Engineer: The target is a peptidylprolyl isomerase from Agaricomycetes incertae sedis, with this sequence: MCFIGPTLTSSAFQGVTIEMITPGDGKNFPKKGDTVTIHYTGTLEDGTKFDSSVDRQKPFQTEIGVGKVIRGWDEGVPQLSLQQKAILTCTPDYAYGARGFPPIIPPNATLKFEVQLLSIN

The starting design is a 122-residue nanobody: QVQLVESGGGSAQPGGSLRLSCAVSGSLLNILSLGWFRQAPGKQRELVARIPSKMPVTNYADSVKGRFTISRDNGWNTVYLQSNSLKPEDSAVYYCNVDSEDDDDDSYYDYWGQGTQVTVSS

Backbone model:
Amino acid sequence: MCFIGPTLTSSAFQGVTIEMITPGDGKNFPKKGDTVTIHYTGTLEDGTKFDSSVDRQKPFQTEIGVGKVIRGWDEGVPQLSLQQKAILTCTPDYAYGARGFPPIIPPNATLKFEVQLLSIN
Amino acid sequence: QVQLVESGGGSAQPGGSLRLSCAVSGSLLNILSLGWFRQAPGKQRELVARIPSKMPVTNYADSVKGRFTISRDNGWNTVYLQSNSLKPEDSAVYYCNVDSEDDDDDSYYDYWGQGTQVTVSS
């Protein structure tokens, strides 16, 4: 999906980009409505960490693809295979937008998440 | 219309725990965040914990980090605050808060409960 993005248009819809850190199994991908278990560390563009499930030693669990998480996760996490570790870079529209979530997330913030997909269902 | 009813307050010993609940009812179209605030006598209302409608980000006041946990049920009907390792400084009236948006007129609305008293003995 990211490889075939619409780079030929003036208004690309790549609100989340994915950089692989560690390959997953290449076979098991989350589907809409699956429950995923994820470790993440979130940072602002300047490197400031705002949250980490790794620091809490408690993985985050959510239904994916159904609007319970920011759009960057809903569209980015299904592109990861089981055990993959990646960096998701989410534009503001795919994160918390013009409003942000002050004081943690400023307005119009691009967010980076180092994510590892630990389990599906 | 929208109603928020807190419960679970009461008295606790230092080091004790209380679990606060907030029942949310009525027609909420676009919830933006849910949270807990508190106000002690003679002080301004202060944030305790907030979560946005879209996870994973959470926001806790420094004074409660590691001791309090905010959560909600899947249907947005109940917001919880698990308050552990309570201190006398945690004594206050605790208020549930919901922030929402009305798509029809692009307005933002804050809703507040009536509050529940938490008293931690010294």

How does it sit?

Analyst: Every structure and outcome here is a computed prediction, with no laboratory measurement behind it. Numbering runs sequentially along each chain, without an antibody scheme.

CDR2 makes most of the contact. Its Pro56 sits among the target's aromatic Tyr40, Phe60, Trp73 and Phe113, while Lys54 and Met55 hydrogen-bond to the backbone of the target's Gly67–Ile70 loop. Arg50, Pro52, Val57 and Asn59 meet the target's Tyr96–Ile105 loop. Leu32 in CDR1 and Asp99 and Tyr108 in CDR3 gather around target Arg99.

Engineer: Take I51L/N59M/D99Q. Ile51 grazes target Phe101, Asn59 rests on target Ile104, and Asp99 forms a salt bridge with target Arg99. Can this candidate out-bind the starting design?

Analyst: No, the prediction is a tie, so the start remains the parent, the design we build on. Leu51 stays peripheral, Met59 adds contact with target Pro103, and Gln99 has no steady partner. The extra packing may offset the lost salt bridge, or neither may matter much.

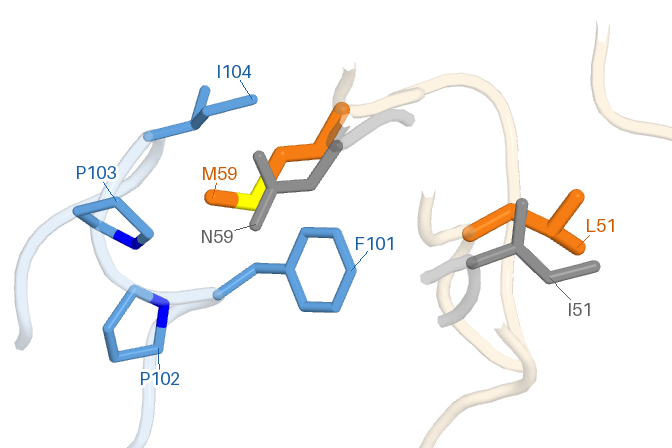
N59M and I51L near target Phe101 to Ile104, with old side chains gray, new ones orange and target residues blue. Dashes in these pictures mark polar contacts in a single prediction; a bond that most other predictions lack is treated as absent in the text.

Engineer: Leu32 leans on target Arg99, and Pro52 on target Tyr96 and Phe101. If the binder carried L32E/P52L/N59S, would it bind more strongly?

Analyst: No, predicted binding would weaken instead. Glu32 hardly reaches target Arg99 despite its opposite charge, while Leu52 and Ser59 keep their predecessors' partners. Losing leucine's packing or proline's rigidity could be responsible.

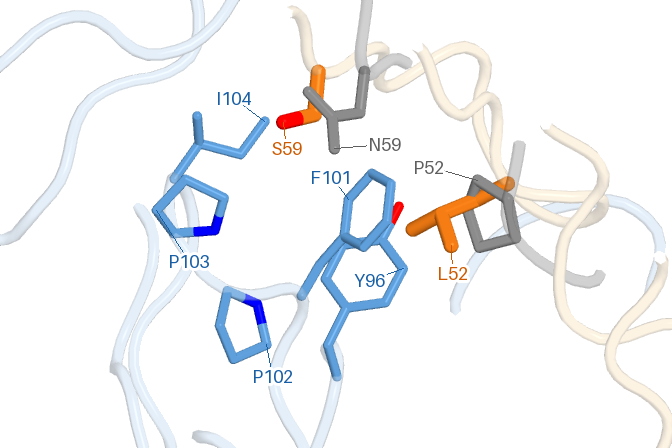
P52L and N59S beside target Tyr96, Phe101 and Ile104.

Engineer: Lys54 hydrogen-bonds to the backbone of target Gly67, lies along target Val69 and Ile70, and bonds through its own backbone to target Tyr96. How would K54H change engagement?

Analyst: It weakens predicted engagement sharply, and no reliable pose emerges. Histidine probably cannot reproduce lysine's long, flexible reach to that backbone.

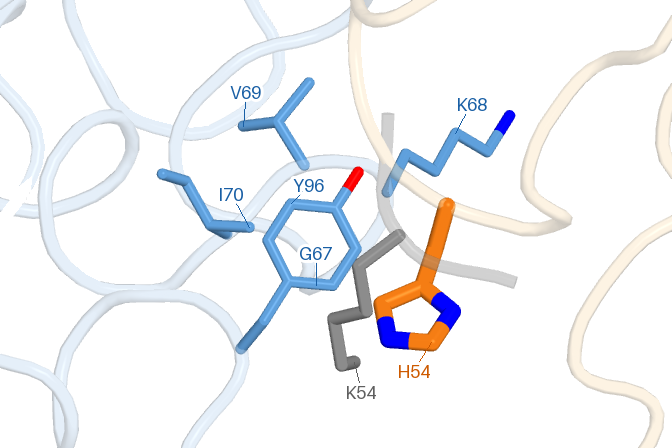
K54H with target Gly67 to Ile70 and Tyr96.

Engineer: Next is T58R/N59H/Y108F. Thr58 skims target Asp51 and Ile104, Asn59 meets target Ile104, and Tyr108 lies against target Arg99. Can it out-bind the parent?

Analyst: Yes, in the predictions it can, and it becomes the parent. His59 spreads across target Phe101, Pro103 and Ile104, Arg58 stays marginal, and Phe108 keeps target Arg99. Binder Pro56 loses target Phe113, and Val57 loses a backbone bond to target Tyr96. Histidine's broader contact may help, but no substitution is isolated.

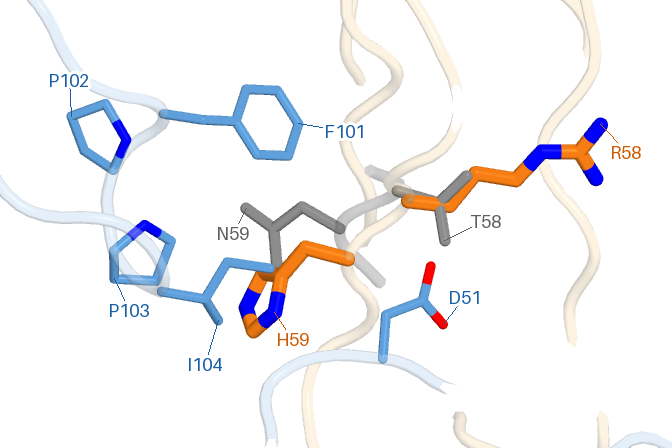
N59H and T58R near target Asp51 and Phe101 to Ile104.

Engineer: With His59 on that patch and Phe108 on target Arg99, would H59M/F108W strengthen binding?

Analyst: No, it is expected to weaken it. Met59 trades target Pro103 for Ile105, and Trp108 still meets target Arg99. Binder Pro56 regains target Phe113, but Leu32 loses target Arg99, Arg50 loses its bond to the target Pro102 backbone, and Arg58 nears the like-charged target Arg56. These knock-on changes may explain the decline.

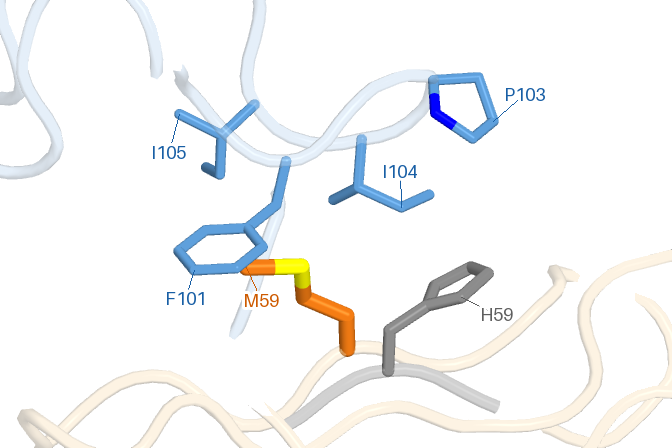
H59M among target Phe101, Pro103, Ile104 and Ile105.

Engineer: How would K54V/H59L change engagement? Lys54 reaches target Gly67, and His59 covers target Phe101, Pro103 and Ile104.

Analyst: Modelled engagement falls steeply, and the pose shifts. Leu59 keeps histidine's partners. Val54 touches target Lys68 to Ile70 and Tyr96, but its side chain cannot hydrogen-bond to target Gly67. Together with K54H, this suggests that lysine's reach matters.

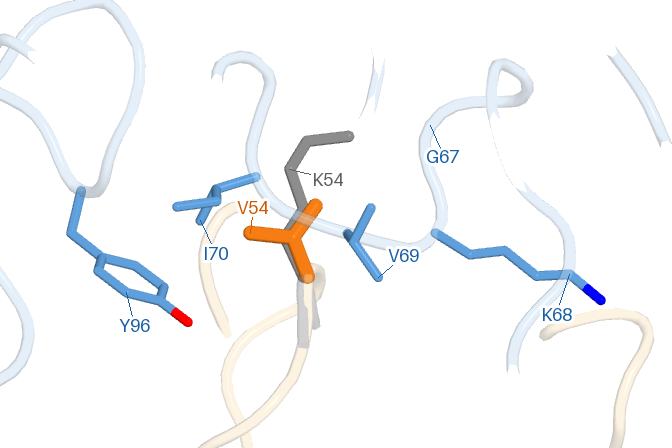
K54V against target Gly67 to Ile70 and Tyr96.

Engineer: Arg50 lies on target Phe101 and bonds to the target Pro102 backbone, while Arg58 only brushes target Asp51, Phe101 and Ile104. Can R50K/R58Y out-bind the parent?

Analyst: Yes, it is predicted to, and both substitutions carry forward. Lys50 preserves arginine's contacts. Tyr58 lies against target Arg56 and Phe60 and bonds through its backbone to target Asp51, though Val57 loses target Ile104. An aromatic ring plausibly suits those neighbours better than another positive charge, but Lys50 may contribute too.

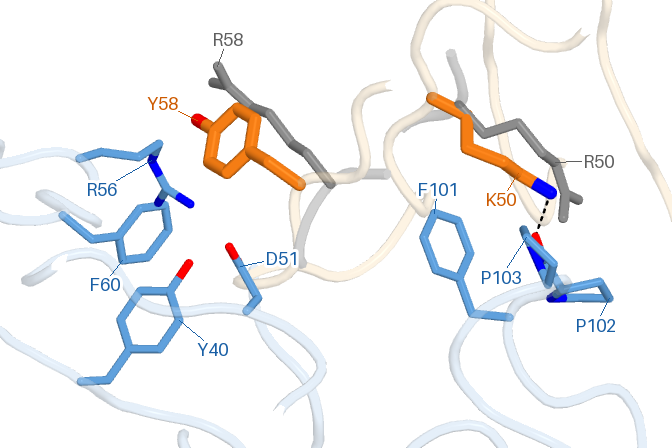
R58Y and R50K with target Asp51, Arg56, Phe60, Phe101 and Pro102.

Engineer: Val57 nestles among target Phe50, Tyr96, Phe101 and Ile105, and Lys50 holds target Phe101 and Pro102. With K50R/V57F, would binding get stronger?

Analyst: No, computed binding would weaken. Arg50 makes the same contacts, while Phe57 exchanges target Tyr96 and Ile105 for Asp51 and Ile104. Backbone bonds disappear between Met55 and target Tyr96 and between Pro56 and target Tyr40, so the larger ring may displace CDR2.

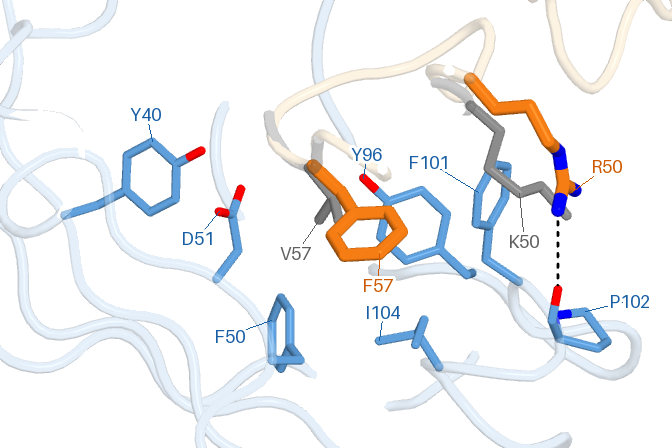
V57F and K50R near target Phe50, Asp51, Tyr96, Phe101 and Pro102.

Engineer: Ile51 is at the edge of target Phe101, and Tyr58 engages target Asp51, Arg56 and Phe60. What would I51L/Y58G do to engagement?

Analyst: It greatly weakens predicted engagement, leaving no dependable pose. I51L appears in the earlier tie, so suspicion falls on Gly58, which removes the ring and loosens the backbone.

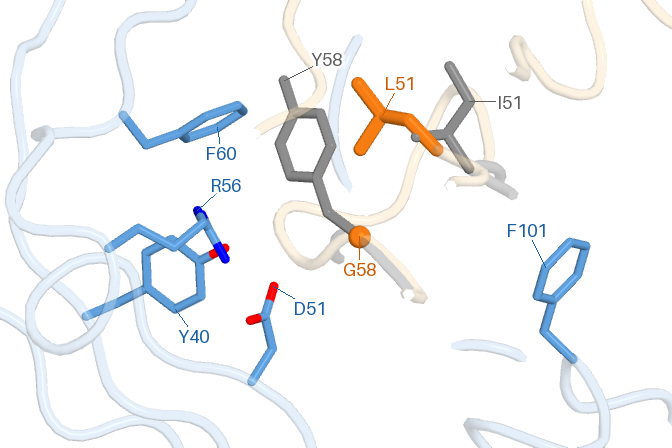
Y58G and I51L with target Asp51, Arg56, Phe60 and Phe101.

Engineer: Back to Val57, in its hydrophobic niche by target Phe50 and Tyr96. Can V57L alone out-bind the parent?

Analyst: No, it falls short in the predictions. Leu57 keeps valine's partners and adds target Asp51 and Ile104, yet Met55 again loses its backbone bond to target Tyr96. Both larger residues disturb that bond, suggesting that extra bulk here costs more than it brings.

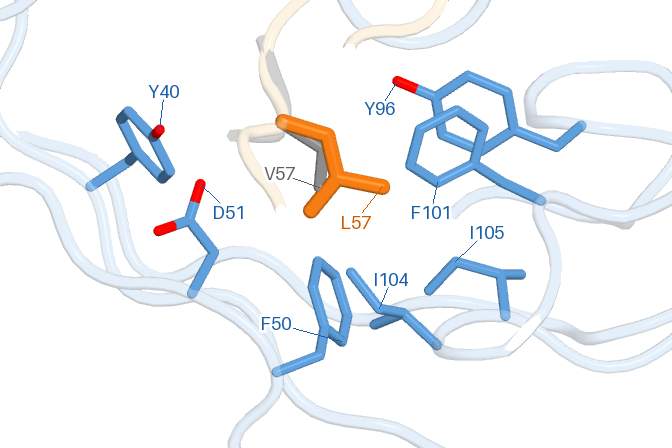
V57L among target Phe50, Asp51, Tyr96, Phe101, Ile104 and Ile105.

Engineer: Asp99 pairs with target Arg99. If the binder carried D99P, would it hold more tightly?

Analyst: No, its predicted hold would weaken. Pro99 makes no lasting contact, Tyr58 loses target Phe60, and Val57 swaps target Ile105 for Ile104 while regaining its bond to target Tyr96. Because the candidate with Gln99 ties without the salt bridge, proline's constraint on CDR3 may share the blame.

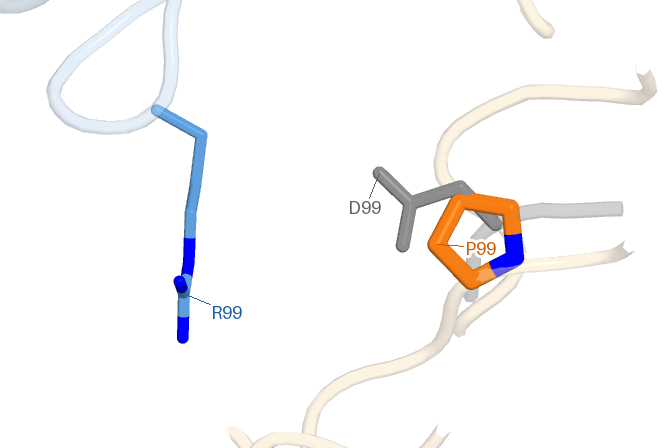
D99P opposite target Arg99.

Engineer: The Met55 side chain touches target Phe60, and its backbone bonds to target Lys68, Ile70 and Tyr96. How would M55G change engagement?

Analyst: It strengthens predicted engagement and gives us a new parent. Gly55 gives up target Phe60 but keeps all those backbone bonds, while Val57 trades target Ile105 for Asp51. This position seems to work through its backbone, and glycine may let the turn settle with less strain.

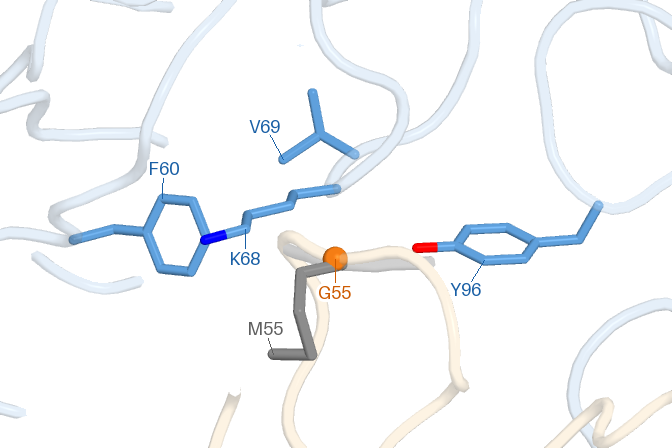
M55G beside target Phe60, Lys68, Val69 and Tyr96.

Engineer: Ile51 still just grazes target Phe101. Can I51V out-bind the parent?

Analyst: No, they are predicted to tie, so Ile51 stays. Val51 is equally peripheral, and His59 picks up target Phe101. A modest hydrophobic swap here seems to matter little.

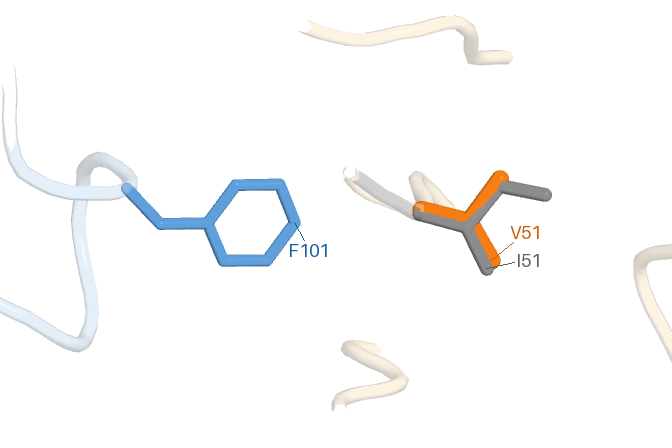
I51V near target Phe101.

Engineer: Pro56 fills the aromatic pocket and bonds through its backbone to target Tyr40. His59 meets target Pro103 and Ile104, and Asp99 pairs with target Arg99. Would P56Y/H59I/D99Y strengthen binding?

Analyst: No, predicted binding would be far weaker, with no trustworthy pose. Tyrosine may be too large for the pocket, but the other substitutions cloud the cause.

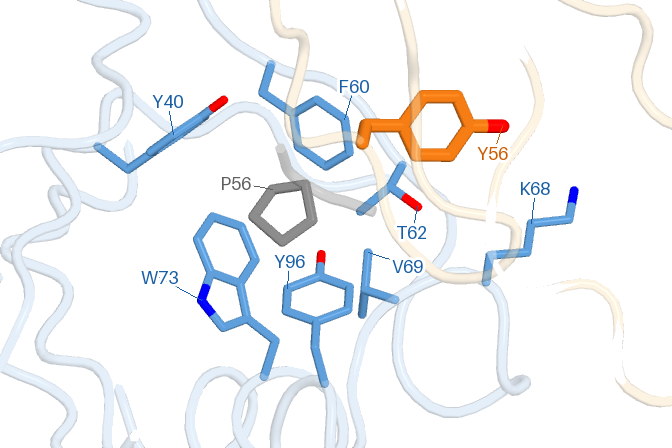
P56Y laid onto the parent's pose, with target Tyr40, Phe60, Trp73 and Tyr96.

Engineer: Ser53 brushes target Lys68, Gly55 supplies backbone bonds, and His59 rests on target Pro103 and Ile104. How would S53Q/G55Y/H59V affect engagement?

Analyst: It weakens modelled engagement greatly. Gln53 stays marginal, Tyr55 keeps the backbone bonds and reaches target Phe60, and Val59 adds target Phe101. Val57 regains its bond to target Tyr96 but loses target Asp51, and Tyr58 loses target Arg56. The contacts don't explain so large a drop, though a cost for bulk at 55 would fit the M55G result.

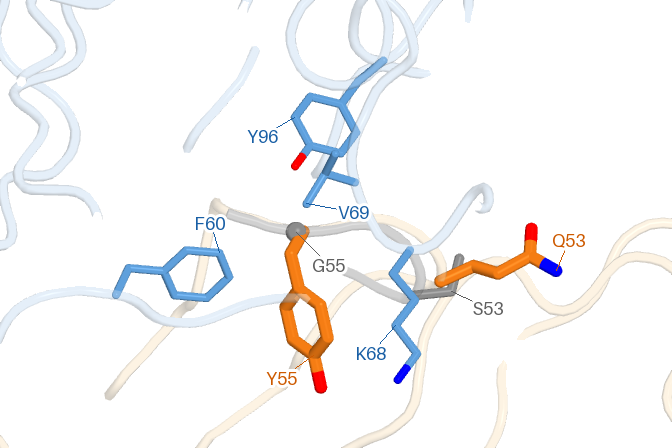
G55Y and S53Q near target Phe60, Lys68, Val69 and Tyr96.

Engineer: Now P56Y alone, replacing the proline held by target Tyr40, Phe60, Trp73 and Phe113. Can it out-bind the parent?

Analyst: No, it is predicted to fall far short. Tyr56 retains only target Phe60. Although Val57 gains target Ile104, Lys54 loses target Ile70, and Gly55 loses its bonds to target Ile70 and Tyr96. The pocket apparently fits proline's compact ring, and tyrosine unseats the neighbouring residues too.

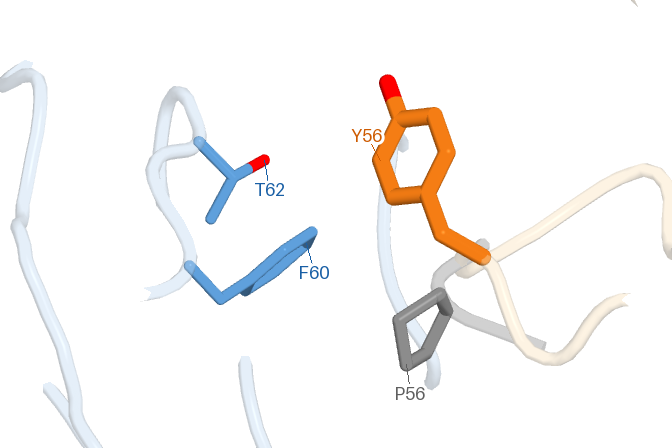
P56Y by target Phe60 and Thr62, with the old binder laid onto the new pose.

Engineer: Pro52 lies against target Tyr96 and Phe101, with Ile51 at the margin. If the binder carried I51V/P52W, would binding get stronger?

Analyst: No, it is expected to weaken greatly. Val51 stays peripheral, Trp52 extends to target Arg99 and Pro102, and Val57 gains contacts, but CDR1's Leu32 and Ser33 lose target Arg99 and Phe101. Since I51V alone is neutral, tryptophan is the likely cause, perhaps by crowding out CDR1 or altering the CDR2 turn.

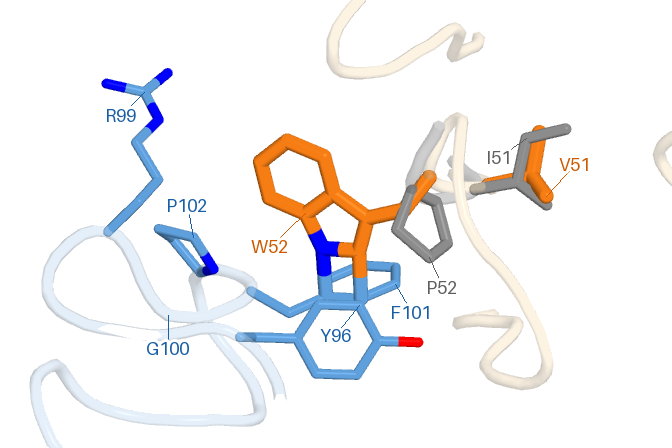
P52W and I51V beside target Tyr96 and Arg99 to Pro102.

Engineer: Which design comes out best overall?

Analyst: The parent carrying R50K/M55G/T58Y/N59H/Y108F relative to the start. It is predicted to bind far better, with a confidently modelled interface. Its sequence is: QVQLVESGGGSAQPGGSLRLSCAVSGSLLNILSLGWFRQAPGKQRELVAKIPSKGPVYHYADSVKGRFTISRDNGWNTVYLQSNSLKPEDSAVYYCNVDSEDDDDDSFYDYWGQGTQVTVSS

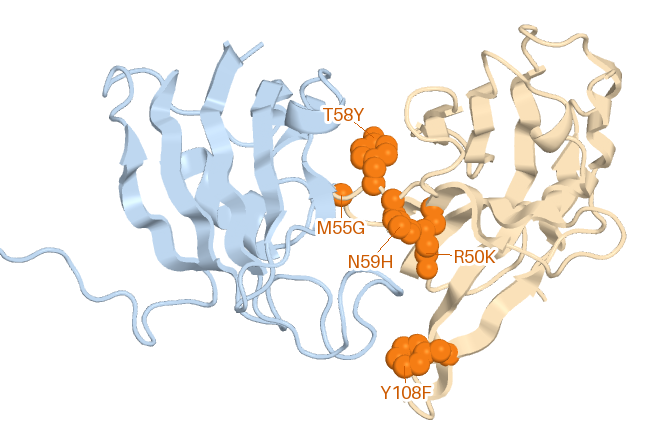
The final complex, with the target pale blue, the binder pale orange and side chains that differ from the start as orange spheres.

Engineer: What does this target want from a binder?

Analyst: The predictions favor a compact CDR2 turn with its backbone hydrogen bonds intact. That means proline at 56 in the aromatic pocket, glycine at 55 against the target's Lys68–Ile70 backbone, long Lys54 reaching target Gly67, and small, hydrophobic Val57.

Around that core, they favor Pro52 on target Tyr96 and Phe101, aromatic Tyr58 against target Arg56 and Phe60, Lys50 bonding to target Pro102, and His59 over target Pro103 and Ile104, though these are only varied in combination. Leu32, acidic Asp99 and Phe108 surround target Arg99.

They disfavor extra bulk at 52, 55, 56 and 57, shorter side chains at 54, glycine at 58 and proline at 99. Added contacts tend not to pay when they displace the ones that seat the turn.